The starting design was a 120-residue nanobody (VHH) that sat against a helix and the neighboring strands of its target, a UPF0033 domain-containing protein from Sutterella. All structures here were computed, and every verdict on binding came from a prediction of the interface, not a measurement.

Target sequence, possibly a single domain of the protein: MSADAPGKSPEVVLDLPGLECPMPVLKAKKALSGMAPGALLEVRSTDPHSHPDLAEFCRQTGHVLLSQTTSGSGNEAVWISQIERKPE

Starting nanobody, numbered sequentially rather than by an antibody scheme: EVQLLESGGGEVQPGGSLRLSCAASGFTFSDNQVSWYRQAPGKQREWVSVINSGGYTRYAESVKGRFTISRDNAKNTLYLQMSSLRAEDTAVYYCAKAPEYGSDGSGFYWGQGTLVTVKP

A model of the two together, with the target as the first chain:
Amino acid sequence: MSADAPGKSPEVVLDLPGLECPMPVLKAKKALSGMAPGALLEVRSTDPHSHPDLAEFCRQTGHVLLSQTTSGSGNEAVWISQIERKPE
Amino acid sequence: EVQLLESGGGEVQPGGSLRLSCAASGFTFSDNQVSWYRQAPGKQREWVSVINSGGYTRYAESVKGRFTISRDNAKNTLYLQMSSLRAEDTAVYYCAKAPEYGSDGSGFYWGQGTLVTVKP
């Protein structure tokens, strides 16, 4: 039973087609460093490993992983992660 | 195998309090963020609160000041202390964990849920 994200609109969206591990994590790290605490980042990837890799990144850094979903199917699937910038 | 089991739900009057628990197993609890979601009848599941491995917490605006998330890593247990309960808080409450590192395409792991009913 999957659930949608909290319903916030992301303040930053990274659309990363074709990038494979570790690139989605590196791009997310860079984006988050320029974002205010509490701001929402959405990462869109075509690499299914982006989900566990971004979850691990959030686990290590303290950024908050709110949701992970997929959109579409097959080779057109988009792997979506929503991450909230940690305060401090 | 990741397992999450919620308990502590029940029926309360408005203004009342409940404490929910989530027993976790099958992963290193202390290394992982864990969260609470809820689903009211006929509505989509919504995020309620999260606590990461370092103890940082976040709350949905609708519950700030009334709910407190906490964890006991020695007992592999996540808690949600709910106070000043309102009818709008009636829902099935779920604890959740992000996908395991190295997995492919998994979404969050969910418990079976515990029902909280706040009588009007």

Three binder side chains made hydrogen bonds to the target's backbone: Gln33 to Leu65, Tyr37 to Leu66 and Asn52 to Gly62. The binder's Val50, Trp47, Pro99 and Phe108 covered the target strand from Val64 to Gln68, while its Asn32 and Tyr101 leaned on the helix at Arg59 and Glu56. Salt bridges joined binder Asp31 to target Arg59 and binder Arg58 to target Glu84. Each step was made on the best design so far, called the reference, and judged against it.

Step 1, N52L in CDR2, was predicted to diminish binding. The binder's Asn52 had hydrogen-bonded to the backbone of Gly62 in a target loop, and the leucine variant could not be placed reliably. Leucine is close to asparagine in size but has no polar group, so the missing bond was a likely cause.

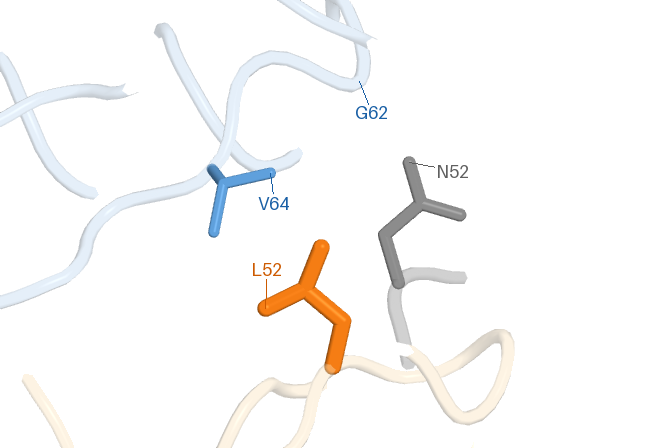
N52L beside target Gly62 and Val64, with the old side chain in gray, the new one in orange and target residues in blue. Here and below, any dashes link polar atoms that lie close in one sampled model; the text counts only contacts that most of the models share.

With S103D in CDR3, step 2 scored below the reference. The binder's Ser103 had only grazed target His49 and Pro52, and no trustworthy pose emerged with aspartate. Such faint contacts did not explain the loss, though an added charge might have altered the loop's preferred shape.

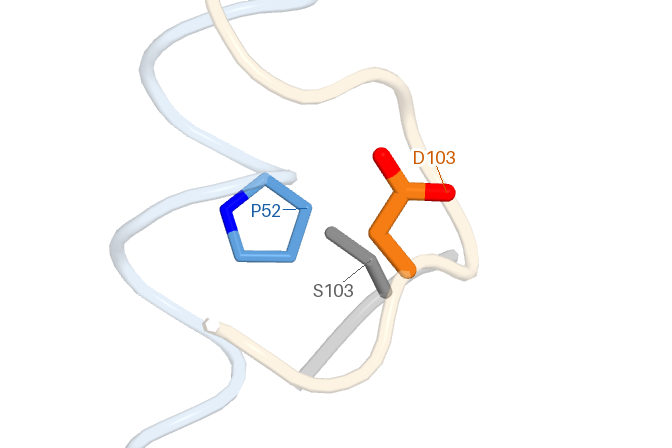
S103D shown with target Pro52.

Step 3 introduced F108W in CDR3, and the modelled interface improved. Phenylalanine had rested on target Leu65, Ser67 and Gln68. Tryptophan kept all of these, reached target Ala3 and formed a hydrogen bond to Gln68. Its broader ring and indole NH probably suited a stretch of strand that mixes nonpolar and polar groups. The substitution was carried forward.

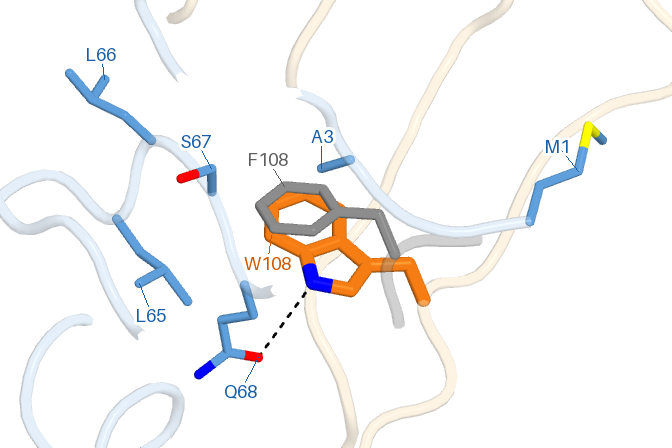
F108W among target Met1, Ala3 and Leu65 through Gln68.

G102D, also in CDR3, left the prediction essentially unchanged in step 4 and was not kept. The binder's glycine had been at the edge of contact with target Pro52, and the aspartate found no lasting partner. A carboxylate left facing solvent would be expected to add or cost little.

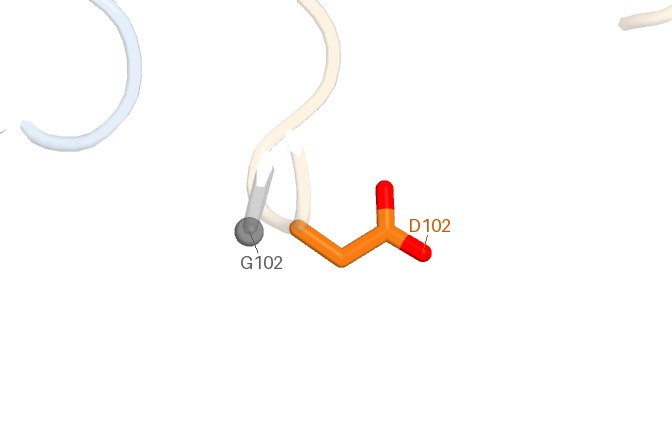
G102D, with no target residue near enough to be drawn.

In step 5, Q33I in CDR1 had a strongly negative predicted effect. The binder's Gln33 had both lain against target Leu65 and hydrogen-bonded to its backbone, whereas the isoleucine variant had no dependable placement. Isoleucine offers nonpolar surface but no side-chain hydrogen bond, which suggested that packing alone was not enough here.

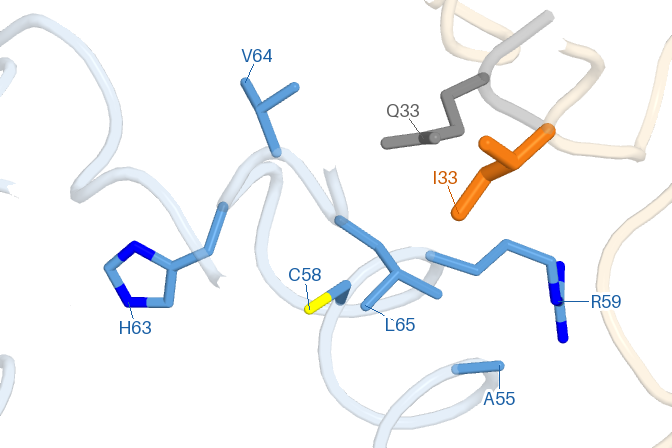
Q33I with target Ala55, Cys58, Arg59 and His63 through Leu65.

Step 6 made Y56N in CDR2, and the modelled interface deteriorated sharply. In the reference, the binder's Tyr56 spread its ring over target Val64 and Pro87 and hydrogen-bonded to Glu84. With asparagine the pose became uncertain. Although still polar, this side chain was probably too short to make the same bond and too small to cover the nonpolar patch.

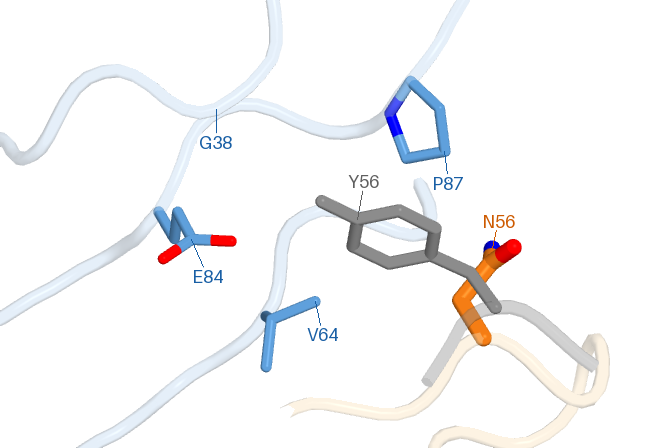
Y56N near target Gly38, Val64, Glu84 and Pro87.

R58H, further along CDR2, scored far below the reference in step 7. The binder's Arg58 had pressed against target Glu84 and formed a salt bridge with it, despite the like charge of target Lys8 nearby. The histidine variant gave no convincing complex. Histidine is shorter and mostly uncharged at neutral pH, so it presumably could not sustain the ion pair.

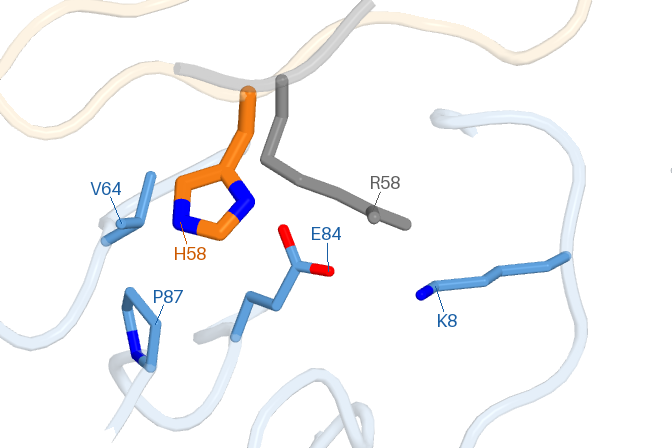
R58H with target Lys8, Val64, Glu84 and Pro87.

Step 8, S106L in CDR3, was predicted to boost binding. Serine had made no consistent contact, but leucine settled against Pro48 and Pro52 in the target's helical region and Trp79 on a target strand. These rings presented a nonpolar surface, and burying it under a longer hydrophobic side chain plausibly accounted for the gain. The reference now carried F108W+S106L.

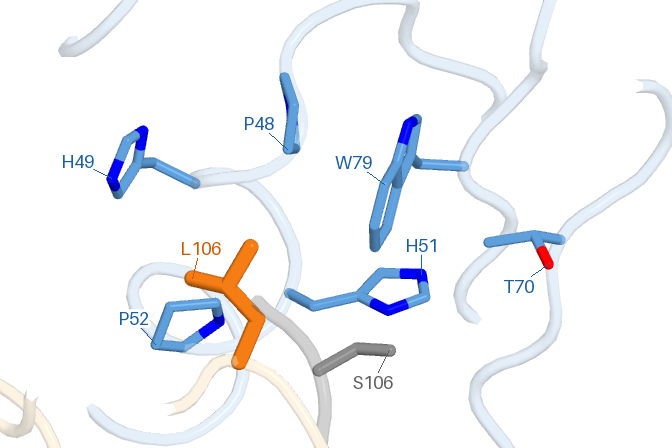
S106L amid target Pro48, His49, His51, Pro52, Thr70 and Trp79.

Step 9 tried N52D, with a large negative predicted effect. The variant could not be docked with confidence, leaving no sign of the bond from the binder's Asn52 to the backbone of target Gly62. Aspartate has nearly the same shape but trades the amide's donor group for a negative charge. If asparagine had been donating to a backbone carbonyl, that exchange would have turned attraction into repulsion.

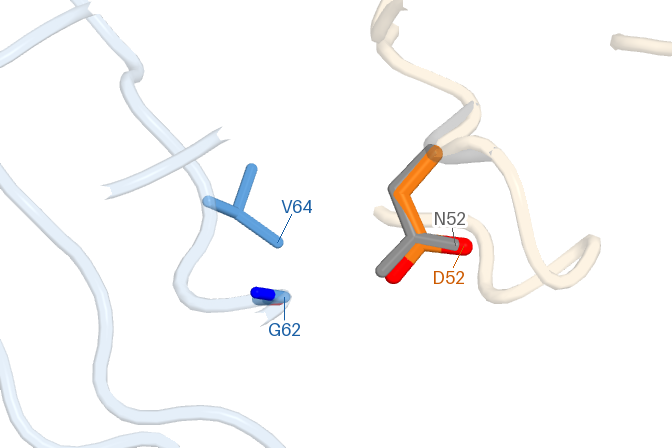
N52D laid onto the earlier design's pose, beside target Gly62 and Val64.

P99Q in CDR3 made the modelled interface deteriorate greatly in step 10. The binder's Pro99, which began against target Gln68, lay on target Pro52 in the current reference, and the glutamine variant had no reliable pose. The substitution may have removed both a compact contact between rings and the backbone restraint that proline gave the loop.

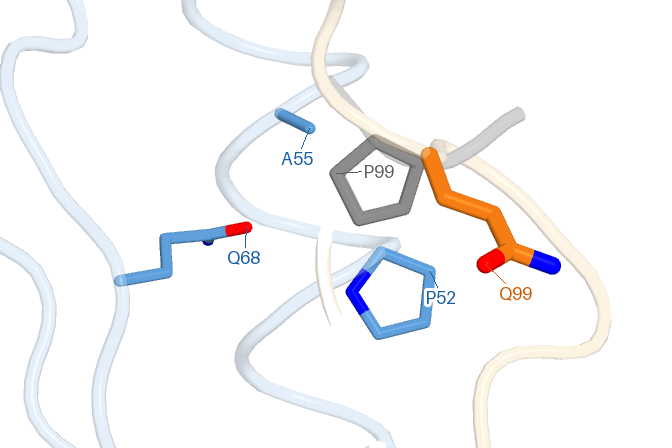
P99Q with target Pro52, Ala55 and Gln68.

In step 11, N52W scored far below the reference. The binder's small amide, bonded to the backbone of target Gly62, gave way to a bulky indole, and the complex was no longer modelled with confidence. Tryptophan can donate a hydrogen bond, but hardly from the same spot. Together with leucine and aspartate, it pointed to a site needing a short, neutral, polar side chain.

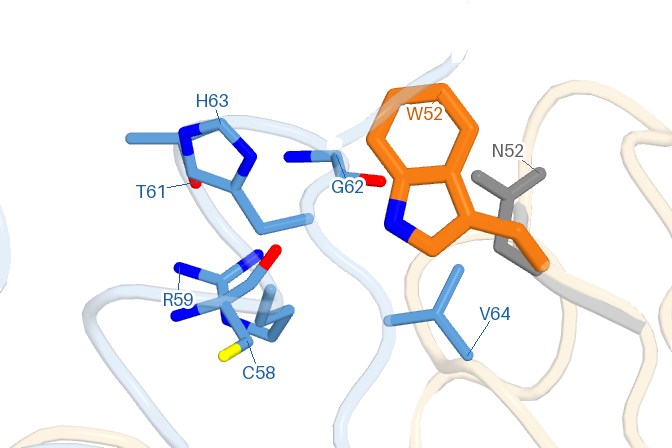
N52W superimposed on the earlier design's pose, with target Cys58, Arg59 and Thr61 through Val64.

Step 12, Q33N, was predicted to diminish binding severely. Asparagine retained the amide with which the binder's Gln33 had bonded to the backbone of target Leu65, yet no secure pose resulted. Being shorter by a methylene, it probably fell short of the backbone and offered less surface to the leucine. Reach appeared to matter along with chemistry.

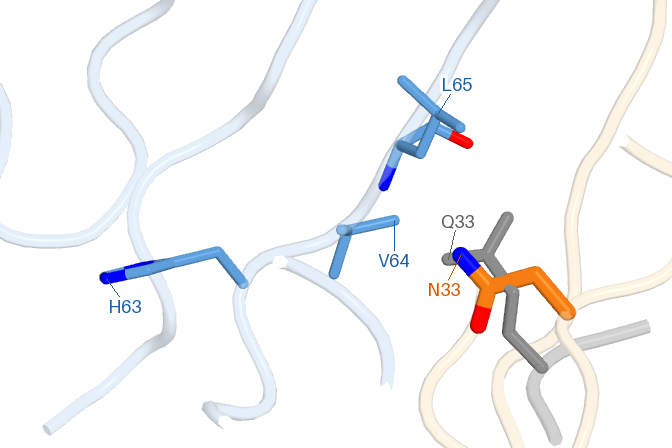
Q33N next to target His63, Val64 and Leu65.

The predicted effect of W108N in step 13 was strongly negative. The binder's Trp108 had covered target Ala3, Leu65, Ser67 and Gln68 and hydrogen-bonded to the last of these, while the asparagine variant could not be positioned with any certainty. A small side chain capable of hydrogen bonding seemed no substitute for the broad ring.

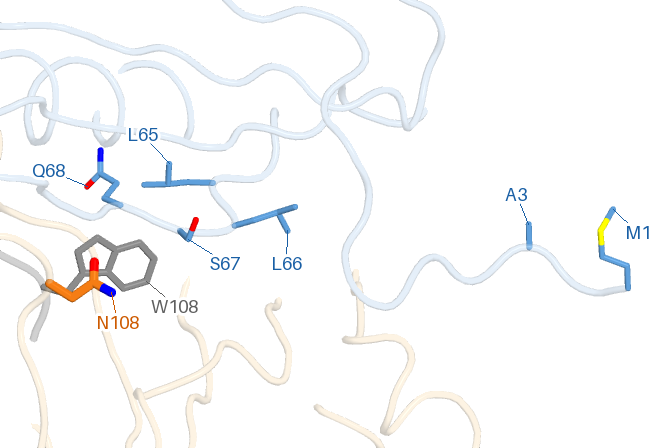
W108N with target Met1, Ala3 and Leu65 through Gln68.

Step 14 combined Q33I+E100Y, and the modelled interface deteriorated heavily. The binder gave up the glutamine that gripped target Leu65, along with a CDR3 glutamate that had only brushed target Pro52, and no credible pose remained. Q33I had already done comparable harm alone on an earlier reference, so it may have sufficed. E100Y did not rescue it, and its own effect remained unknown.

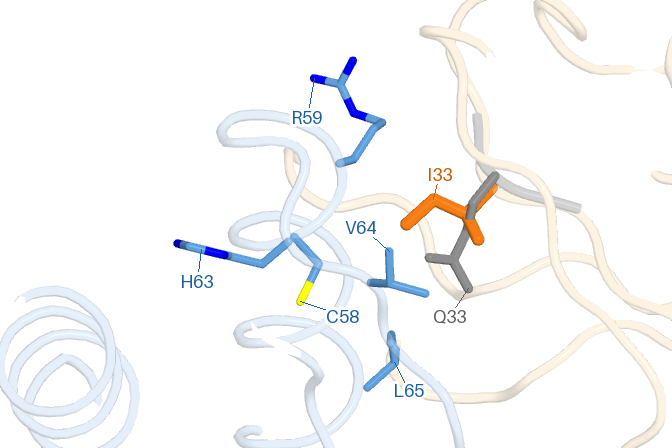
Q33I laid onto the earlier design's pose, near target Cys58, Arg59 and His63 through Leu65.

W108S put step 15 far below the reference. The binder's indole had spanned target Ala3 and the strand residues Leu65, Ser67 and Gln68, and with serine the placement was unresolved. As with asparagine, the likely trouble was lost surface, and the short hydroxyl side chain was poorly placed to inherit the bond to Gln68.

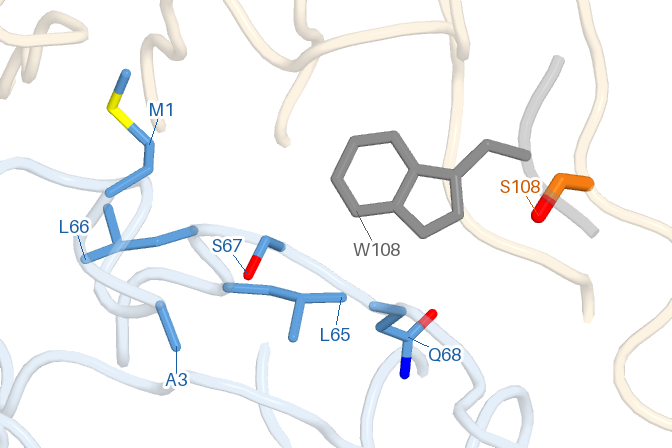
W108S alongside target Met1, Ala3 and Leu65 through Gln68.

In step 16, Q33W+L106Y was predicted to diminish binding greatly. The binder's Gln33 had held target Leu65, and its Leu106 had fitted against target Pro48, Pro52 and Trp79. The double variant yielded no dependable model of the complex. Either larger ring might have crowded its site. Earlier losses at position 33 cast suspicion on Q33W, but neither substitution was tested alone.

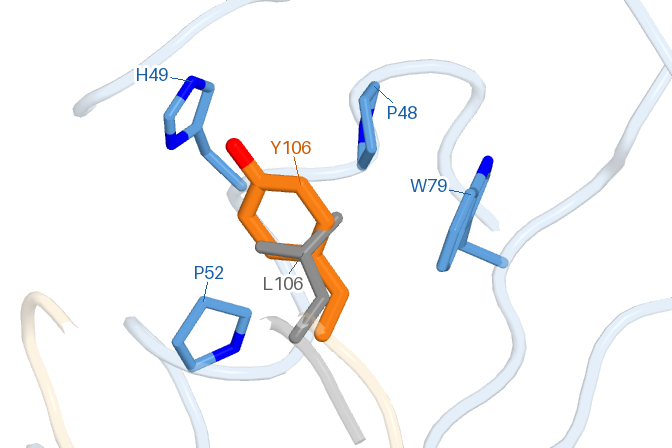
L106Y with target Pro48, His49, Pro52 and Trp79.

Step 17 paired A98P+G105N in CDR3, and the predicted effect was positive. The binder's Ala98 had scarcely reached target Ala55 and Leu65, whereas proline sat against Leu65. Binder position 105 had no persistent target contact as either glycine or asparagine. The added packing may have helped, and both substitutions could have made the loop less flexible, so the gain could not be assigned to either. Both entered the reference.

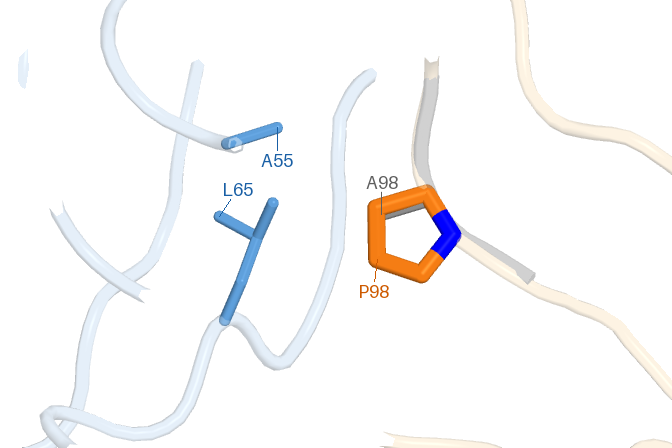
A98P beside target Ala55 and Leu65.

With W108Y, step 18 scored below the reference. Tyrosine stayed against target Leu65 and Gln68 but lost the contact with Ser67 and the hydrogen bond to Gln68. Elsewhere, the binder's Trp47, Pro99 and Tyr101 picked up contacts with target Pro6, Gln68 and Asp53, respectively, without making up the difference. A smaller aromatic ring apparently preserved the pose while doing only part of the indole's work.

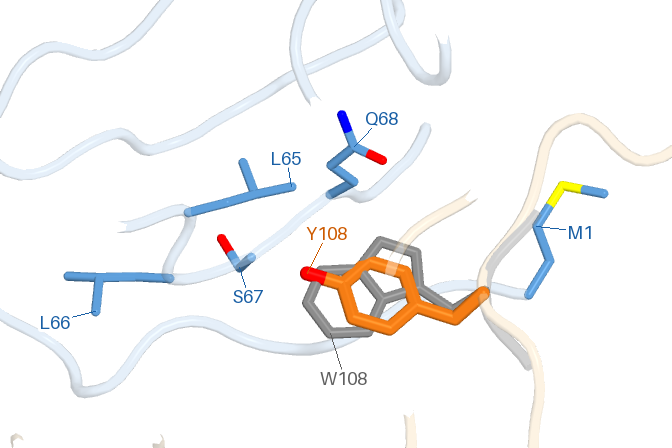
W108Y with target Met1 and Leu65 through Gln68.

Step 19 substituted W108V, and the modelled interface deteriorated steeply. Where the binder's tryptophan had lain across target Leu65, Ser67 and Gln68, valine left the nanobody without a well-defined pose. Valine is hydrophobic but short, branched and unable to hydrogen-bond through its side chain, which suggested that the strand called for a wide, flat surface as well as nonpolar character.

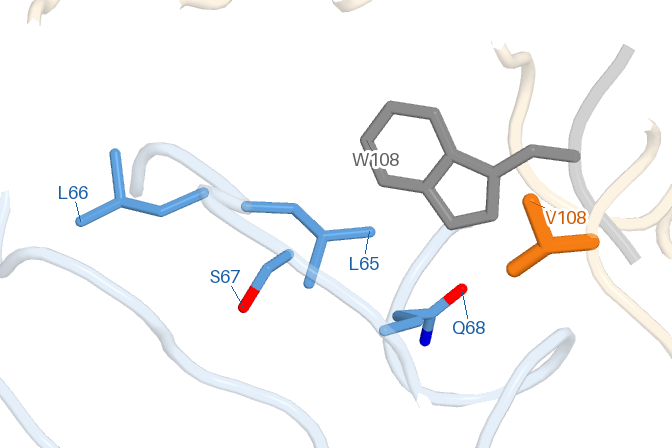
W108V next to target Leu65, Leu66, Ser67 and Gln68.

The best design overall was the one from step 17, carrying A98P+G105N+S106L+F108W, all in CDR3. It scored far above the starting nanobody, and its interface was predicted with moderate confidence.

Final sequence: EVQLLESGGGEVQPGGSLRLSCAASGFTFSDNQVSWYRQAPGKQREWVSVINSGGYTRYAESVKGRFTISRDNAKNTLYLQMSSLRAEDTAVYYCAKPPEYGSDNLGWYWGQGTLVTVKP

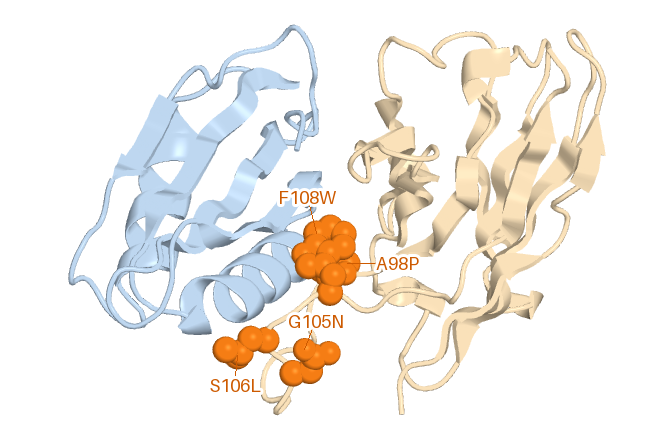
The whole final complex, with the target in pale blue, the binder in pale orange and the side chains that differ from the start as orange spheres.

Against this target, the predictions favored keeping the precise polar contacts of CDR1 and CDR2. That meant binder Gln33 for the backbone of target Leu65, binder Asn52 for the backbone of target Gly62, and binder Tyr56 and Arg58 around target Glu84, with the tyrosine also covering Val64 and Pro87. The binder's Asp31, Tyr37, Trp47, Val50 and Tyr101 contacted the target in both the starting and final designs, but were never varied.

In CDR3, the predictions favored fuller nonpolar coverage: tryptophan at binder position 108 across target Leu65, Ser67 and Gln68, leucine at 106 against target Pro48 and Pro52, and proline retained at 99. The binder's Pro98 and Asn105 were supported only as a pair. Aspartate brought no predicted gain at binder position 102 and a loss at 103. The changes the models most clearly argued against were small or nonaromatic side chains at 108, loss of the ring at 56 or 99, loss of the long positive side chain at 58, and changes to the length or chemistry of the amides at 33 and 52.